# Fitting a minibinder to Ferredoxin-6

The starting design is a 77-residue minibinder that lays two helices against Ferredoxin-6. All structures here are predicted, and the binding verdicts are computed from them rather than measured.

Target sequence: MAKITYIEHGGAEHVVEVANGLTVMEGARDNNIPGIEADCGGACACSTCHVYVDSAWVEKLPAMDGMEEDMLDFAFEPKPGQSRLTCQLRVSDALDGLVVRMPERQI

Starting binder: DKNSLRYLRYKVKRIARYVRKEFRELRKAGLLSREYRYYEAERLAEFLVKSAVRRGLNRREAERIVYNIIYRILLNQ

In silico complex, binder last:
Amino acid sequence: MAKITYIEHGGAEHVVEVANGLTVMEGARDNNIPGIEADCGGACACSTCHVYVDSAWVEKLPAMDGMEEDMLDFAFEPKPGQSRLTCQLRVSDALDGLVVRMPERQI
Amino acid sequence: DKNSLRYLRYKVKRIARYVRKEFRELRKAGLLSREYRYYEAERLAEFLVKSAVRRGLNRREAERIVYNIIYRILLNQ
């Protein structure tokens, strides 16, 4: 389990517990958190699950692969060094306390 | 130039190849339906076109490039 904080663009905060093995995107979907599209079926990176990772967490996340890097080129207002696709972040105890912020929109 | 049609073509090919790899894995697992394949390919294409247009690229040209590549790589088997 990990407690994850999802912060809406307007500042509303959502703290939820997400089971290990789910993605950060799935945590938002299962808790009806607005601002992340939850349509990733597992075939590819979700193009609309973009977030900005809190500065305290940027260096603690696994490195992006080439697919995530390429998709982020097309994200809404990407912030190099902060932007990640939440469908690519698997929850484990190591992510307990993760904070992410949603962009204004996904497309 | 990241705002060029040449760059768009390059990146869309890379992305489509990654998705094709994922489709192959789903097919091996018996989880790749025709409807799912078309849905994902169309969704991806629409996203990429909208992003390209937001960056100032011509819509018709971006559509031609994106849909041609996506259909060829993802839907033509």

On binder helix 1, K11 and R14 form salt bridges with an acidic target helix, while I15 nestles among target M67, D70, M71 and F74. Binder helix 2 sets F47 against target F74 and its surroundings, and also runs past the target loop spanning D39 to T48. Each design below alters the parent, meaning the best binder so far.

## Design 1: Y18R + V19L

Problem: Is Y18R + V19L a favourable change for binding?

Solution: Yes, the prediction is favourable, and this becomes the parent. On helix 1, R18 keeps tyrosine's contacts with target G66 and M67 and adds a salt bridge to D70. Binder position 19 trades target C44 for a faint touch on A43. The charge pair plausibly helps, though the replacements are not tested separately.

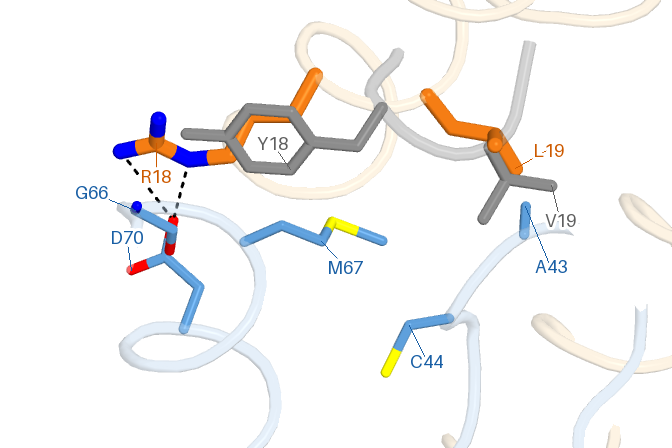
Y18R + V19L near target A43, C44, M67 and D70, with old side chains gray, new ones orange and target residues blue. The close-ups each come from a single predicted structure, whose polar contacts are dashed; the text follows the consensus of the predictions, so the two can differ.

## Design 2: R18Y + E40Q

Problem: True or false: would R18Y + E40Q cost some binding?

Solution: False; predicted binding is retained, and the parent stays. Y18 gives up the salt bridge to target D70, while Q40 on helix 2 hydrogen-bonds to the target backbone at C40 and rests against A43. A loss and a gain may be cancelling.

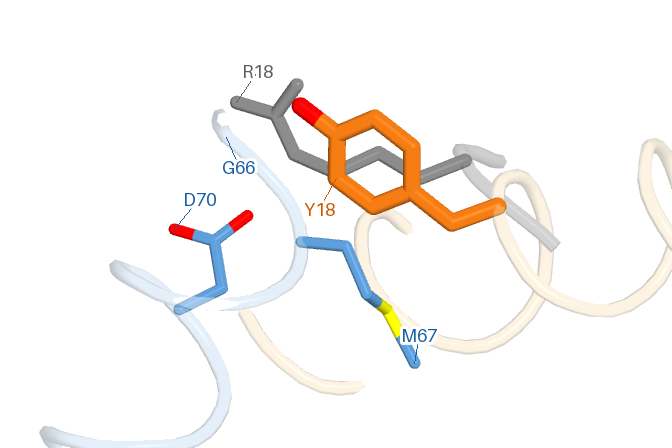
R18Y beside target G66, M67 and D70.

## Design 3: R18I

Problem: Is the effect of R18I on affinity enhancing, neutral or detrimental?

Solution: Detrimental, as modelled. Isoleucine still meets target M67 but loses G66 and the salt bridge to D70, and binder K11 packs less against the target's aspartates. Arginine's reach and charge seem to suit this acidic edge better than a short, branched hydrocarbon.

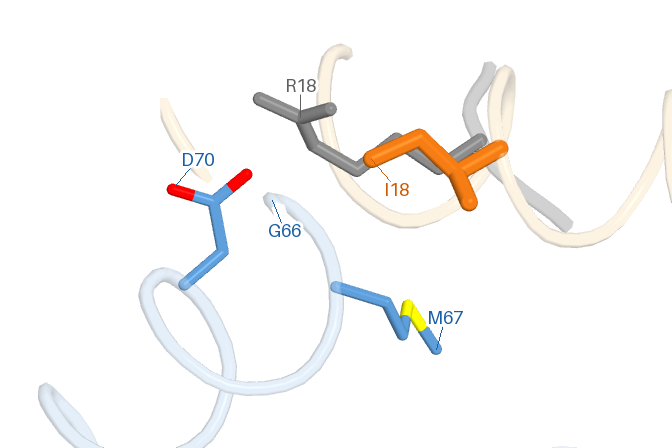
R18I beside target G66, M67 and D70.

## Design 4: R14A + S51N

Problem: How does R14A + S51N change binding?

Solution: It erodes predicted binding severely. A14 on helix 1 cannot keep the salt bridge to target D70, whereas N51 on helix 2 preserves serine's packing and backbone hydrogen bond with target F74. Binder Y36 also loses its bond to target A43. The missing charge is a likely cause, but the larger N51 may contribute.

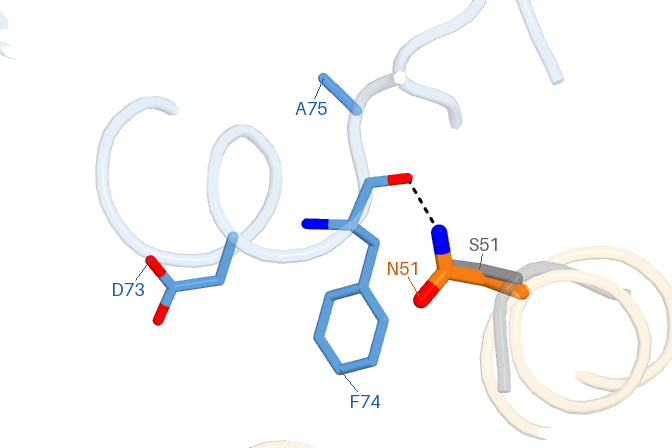
S51N beside target D73, F74 and A75.

## Design 5: E40I

Problem: How does E40I look for binding?

Solution: Promising: predicted binding improves, and I40 is carried forward. Both side chains only graze the target loop around A43 and A45, so direct contacts explain little. Removing a negative charge near an acidic target may be what helps.

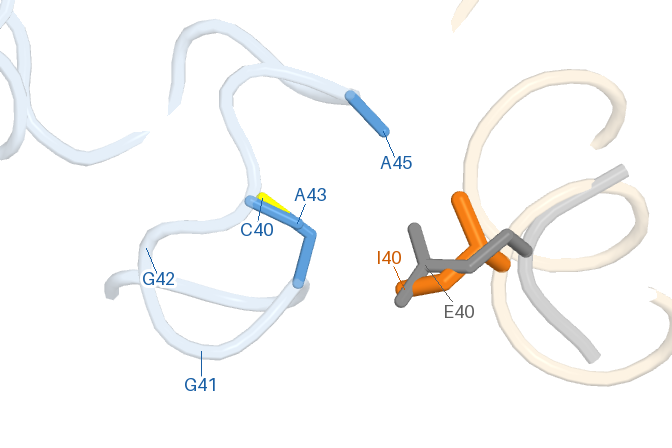
E40I facing target C40, G41, G42, A43 and A45.

## Design 6: K2A + Y36V

Problem: Could you say whether K2A + Y36V favours binding?

Solution: No, it is predicted to be unfavourable. K2, in a binder loop, loses its salt bridge to target D73, and shortening Y36 on helix 2 ends a light touch on target A43. Either loss could matter.

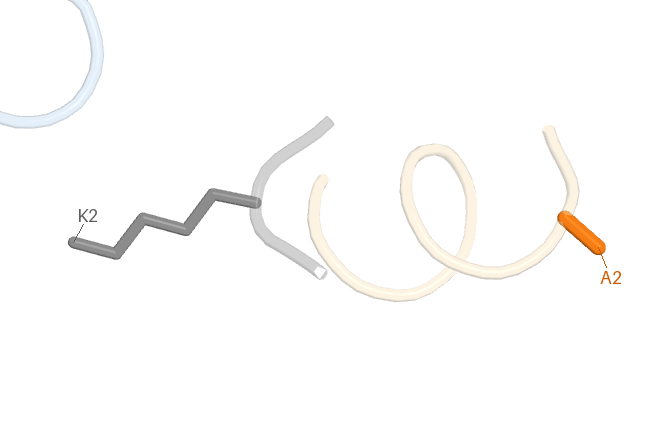
K2A, with the old binder overlaid on the new pose and no target residue near enough to draw.

## Design 7: R43L

Problem: True or false: would R43L weaken the binder's hold?

Solution: False; computed binding holds level, and the parent stays. R43 on helix 2 only skims target D39, C40 and A45, while leucine settles against C40. In this parent, the arginine's charge appears dispensable.

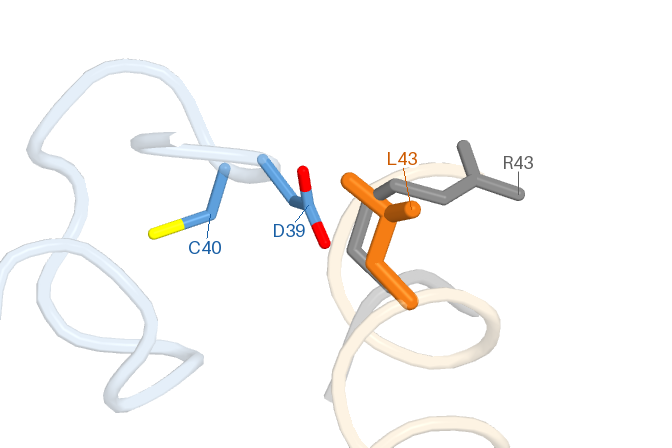
R43L beside target D39 and C40.

## Design 8: F47L

Problem: How would you classify F47L: enhancing, neutral or detrimental?

Solution: Strongly detrimental to predicted affinity. F47 on helix 2 spans target C46, S47, T48, M71, F74 and I107, of which leucine keeps only S47 and I107. Binder R54 and R55 lose contacts too. Hydrophobicity alone seems insufficient where a broad, flat ring links the target's loop and helix.

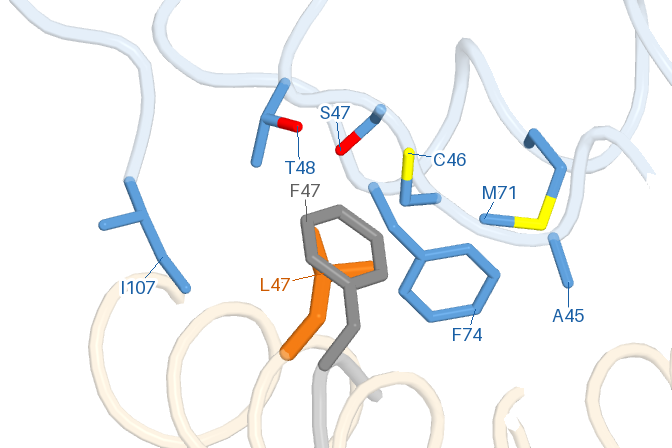
F47L among target C46, S47, T48, M71, F74 and I107.

## Design 9: I15N + L19Y

Problem: Briefly, what does I15N + L19Y do to binding?

Solution: It sharply erodes predicted binding. The binder can no longer be placed reliably, so its new contacts are unknown. Polar asparagine may be a poor substitute for I15 among target M67, M71 and F74, but bulky Y19, a turn along binder helix 1, could share the blame.

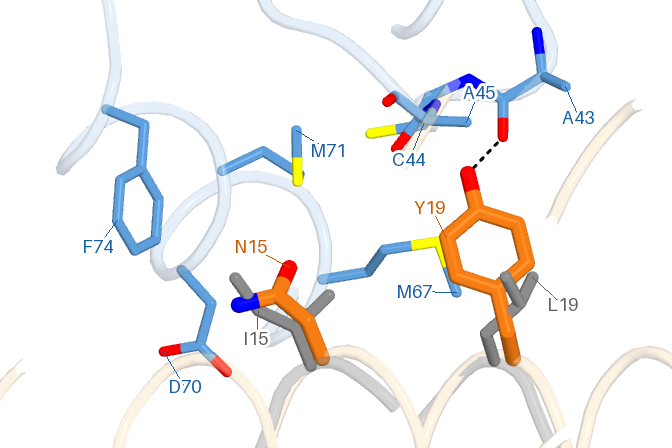
I15N + L19Y with target A43, C44, M67, M71 and F74.

## Design 10: L19K + L44M

Problem: What is the binding outlook for L19K + L44M?

Solution: Promising: modelled binding improves, and both replacements enter the parent. L19 only brushes target M67, but lysine lies against it and hydrogen-bonds to the target backbone at A43. On helix 2, M44 keeps target A45 and releases M71. Lysine's long stem and polar tip may suit this mixed surface, although neither replacement can be credited alone.

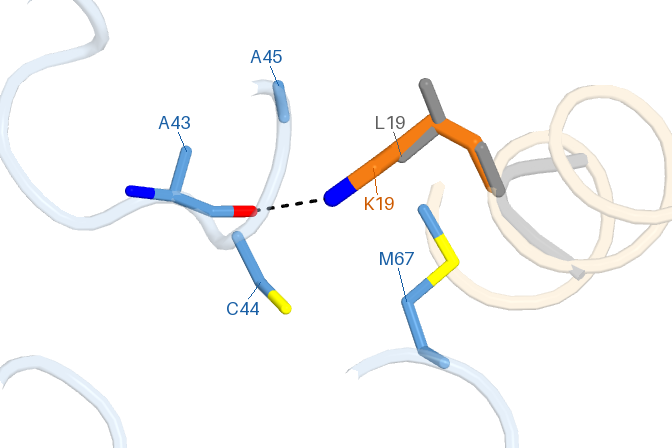
L19K near target A43, C44, A45 and M67.

## Design 11: S51V + R54N

Problem: Would you call S51V + R54N favourable for binding?

Solution: It is neutral in the prediction, so the parent stays. Both helix 2 positions lose their hydrogen bonds to the backbone of target F74. V51 still leans on that residue, while N54 leaves target F76 and just reaches I107. These bonds appear to be optional.

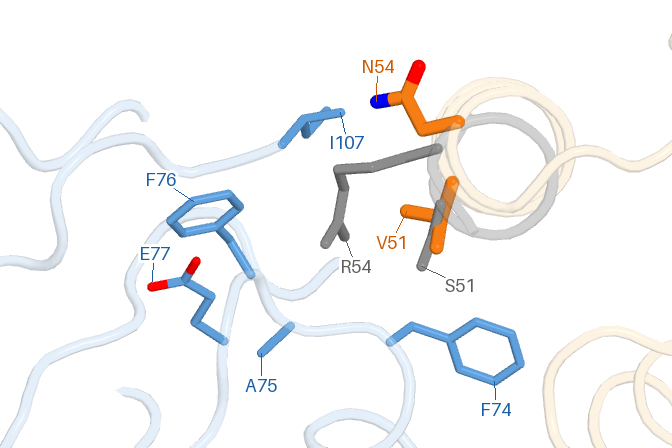
S51V + R54N near target F74, A75, F76 and I107.

## Design 12: M44L + L48F

Problem: True or false: does M44L + L48F sacrifice some binding?

Solution: True, some predicted binding is lost. Both helix 2 residues gain contact with target M71 while keeping their old partners, target A45 and F74 respectively. Binder K19, however, leaves target M67. The added ring may crowd the interface, but the contacts give no clear explanation.

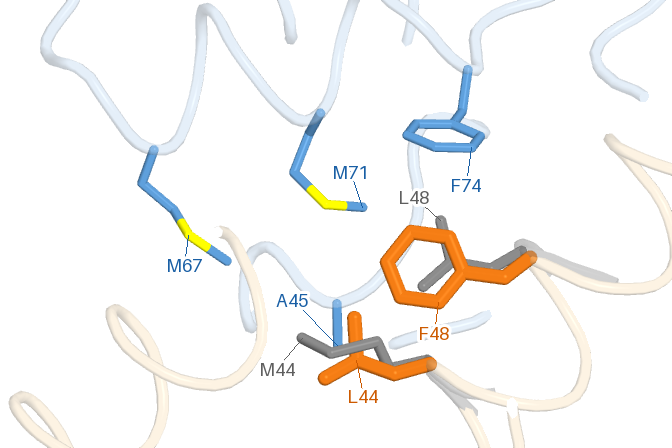
M44L + L48F against target A45, M67, M71 and F74.

## Design 13: I15Y + R54W

Problem: Is I15Y + R54W enhancing, neutral or detrimental for affinity?

Solution: Detrimental, by a large computed margin. Y15 reaches the target backbone at C44 and A45 with hydrogen bonds, but loses isoleucine's contacts with target D70 and F74. W54 keeps target F76 and adds I107. Tyrosine may be too long for this site, though tryptophan's share is unresolved.

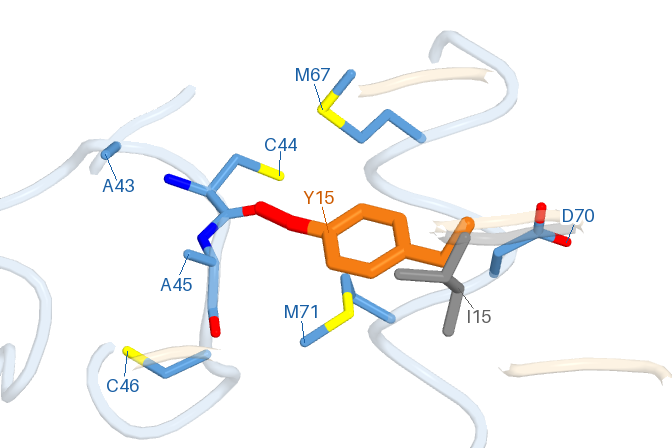
I15Y among target C44, A45, M67, D70 and M71.

## Design 14: Y39M + S51A

Problem: In short, how does Y39M + S51A affect binding?

Solution: It leaves predicted binding about as it is, and the parent stays. On helix 2, M39 drops tyrosine's glancing contacts with target D39, C40 and G41. A51 sits against target F74 without serine's hydrogen bond, again suggesting that the hydroxyl is expendable.

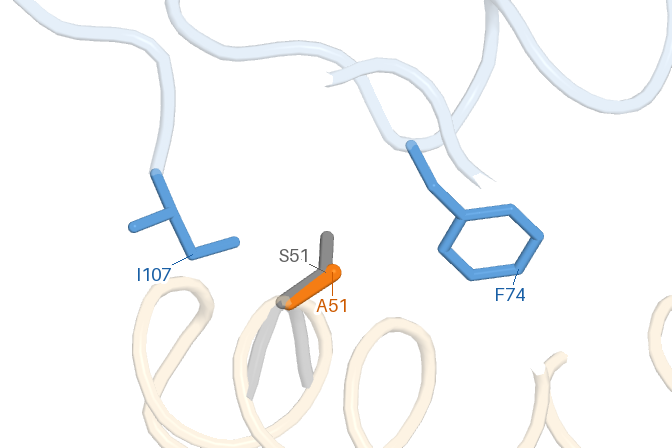
S51A beside target F74 and I107.

## Design 15: I40E

Problem: How does I40E look for binding?

Solution: Poor; predicted binding deteriorates. Isoleucine rests on target A43 in this parent, whereas glutamate rests on A45. That shift explains little, but the result mirrors design 5 and supports the idea that a carboxylate is costly beside this loop.

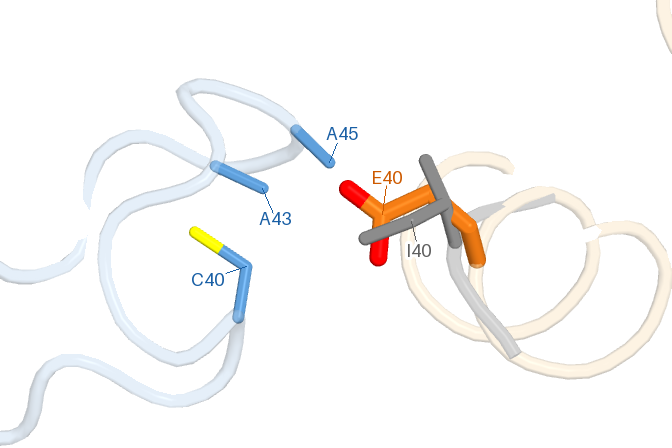
I40E facing target C40, A43 and A45.

## Design 16: R14N + I15W

Problem: Is R14N + I15W favourable for binding the target?

Solution: No, it is predicted to be highly unfavourable. N14 loses the salt bridge to target D70. W15 extends to target C44, A45 and C46 but abandons M67 and D70, and binder F47 loses target M71. Lost charge and excess bulk are both plausible causes.

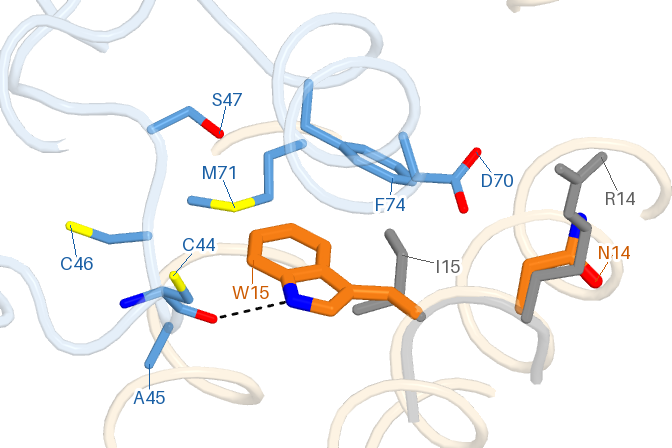
R14N + I15W near target C44, A45, C46, D70, M71 and F74.

## Design 17: Y39L

Problem: True or false: would Y39L cost the binder some grip?

Solution: False; binding is expected to hold, and the parent stays. Leucine makes no lasting target contact, where tyrosine only skirts target D39, C40 and G41. Together with design 14, this suggests that binder position 39 is peripheral.

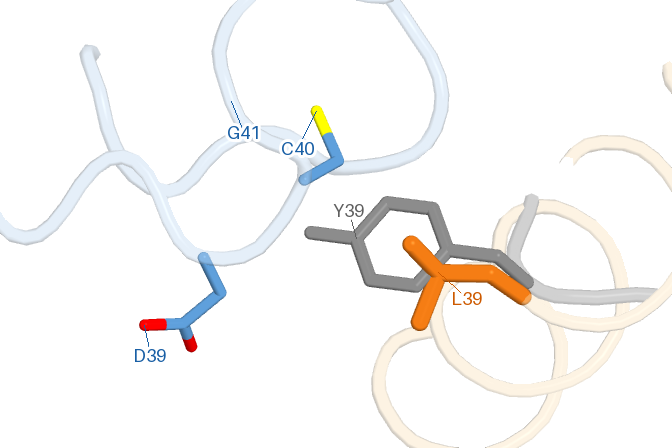
Y39L near target D39, C40 and G41.

## Design 18: F47H

Problem: Which describes F47H: enhancing, neutral or detrimental?

Solution: Neutral for predicted affinity, so the parent stays. Histidine keeps packing against target C46 and S47 but not T48, M71, F74 or I107. It instead hydrogen-bonds to the side chain of target S47 and the backbones of S47 and F74. These bonds, which leucine's side chain cannot make, may repay the lost packing.

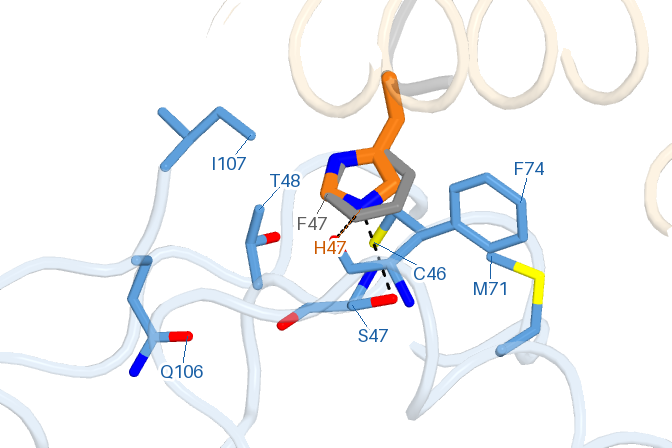
F47H among target C46, S47, T48, M71, F74 and I107.

## The resulting binder

Design 10 is the best overall, with a confidently modelled interface and far better predicted binding than the start. Its net replacements are Y18R + V19K + E40I + L44M.

Final binder: DKNSLRYLRYKVKRIARRKRKEFRELRKAGLLSREYRYYIAERMAEFLVKSAVRRGLNRREAERIVYNIIYRILLNQ

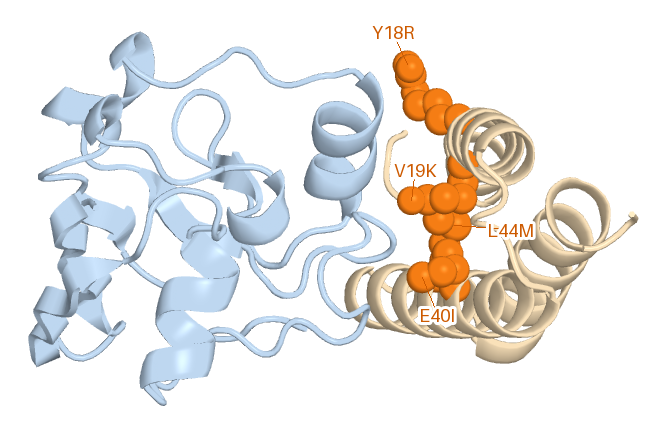
The final complex, with the target pale blue, the binder pale orange and side chains that differ from the start as orange spheres.

## What this target wants

The predictions favour a closely fitted core around target M67, M71 and F74. Binder position 47 does well with phenylalanine or a hydrogen-bonding histidine, and position 15 does best with isoleucine. Around that core, they favour long, positive side chains at binder positions 2, 11, 14 and 18, facing target D70 and D73, although only position 18 is tested alone. Beside the target loop, they prefer isoleucine to glutamate at binder position 40, and favour K19 with M44 as a pair. Binder positions 39, 43, 51 and 54 tolerate some change.

The predictions argue against leucine at binder position 47, isoleucine at 18 and glutamate at 40. With less certainty, because the replacements come in pairs, they also discourage removing R14, enlarging L48, or putting a polar or bulky aromatic residue at position 15.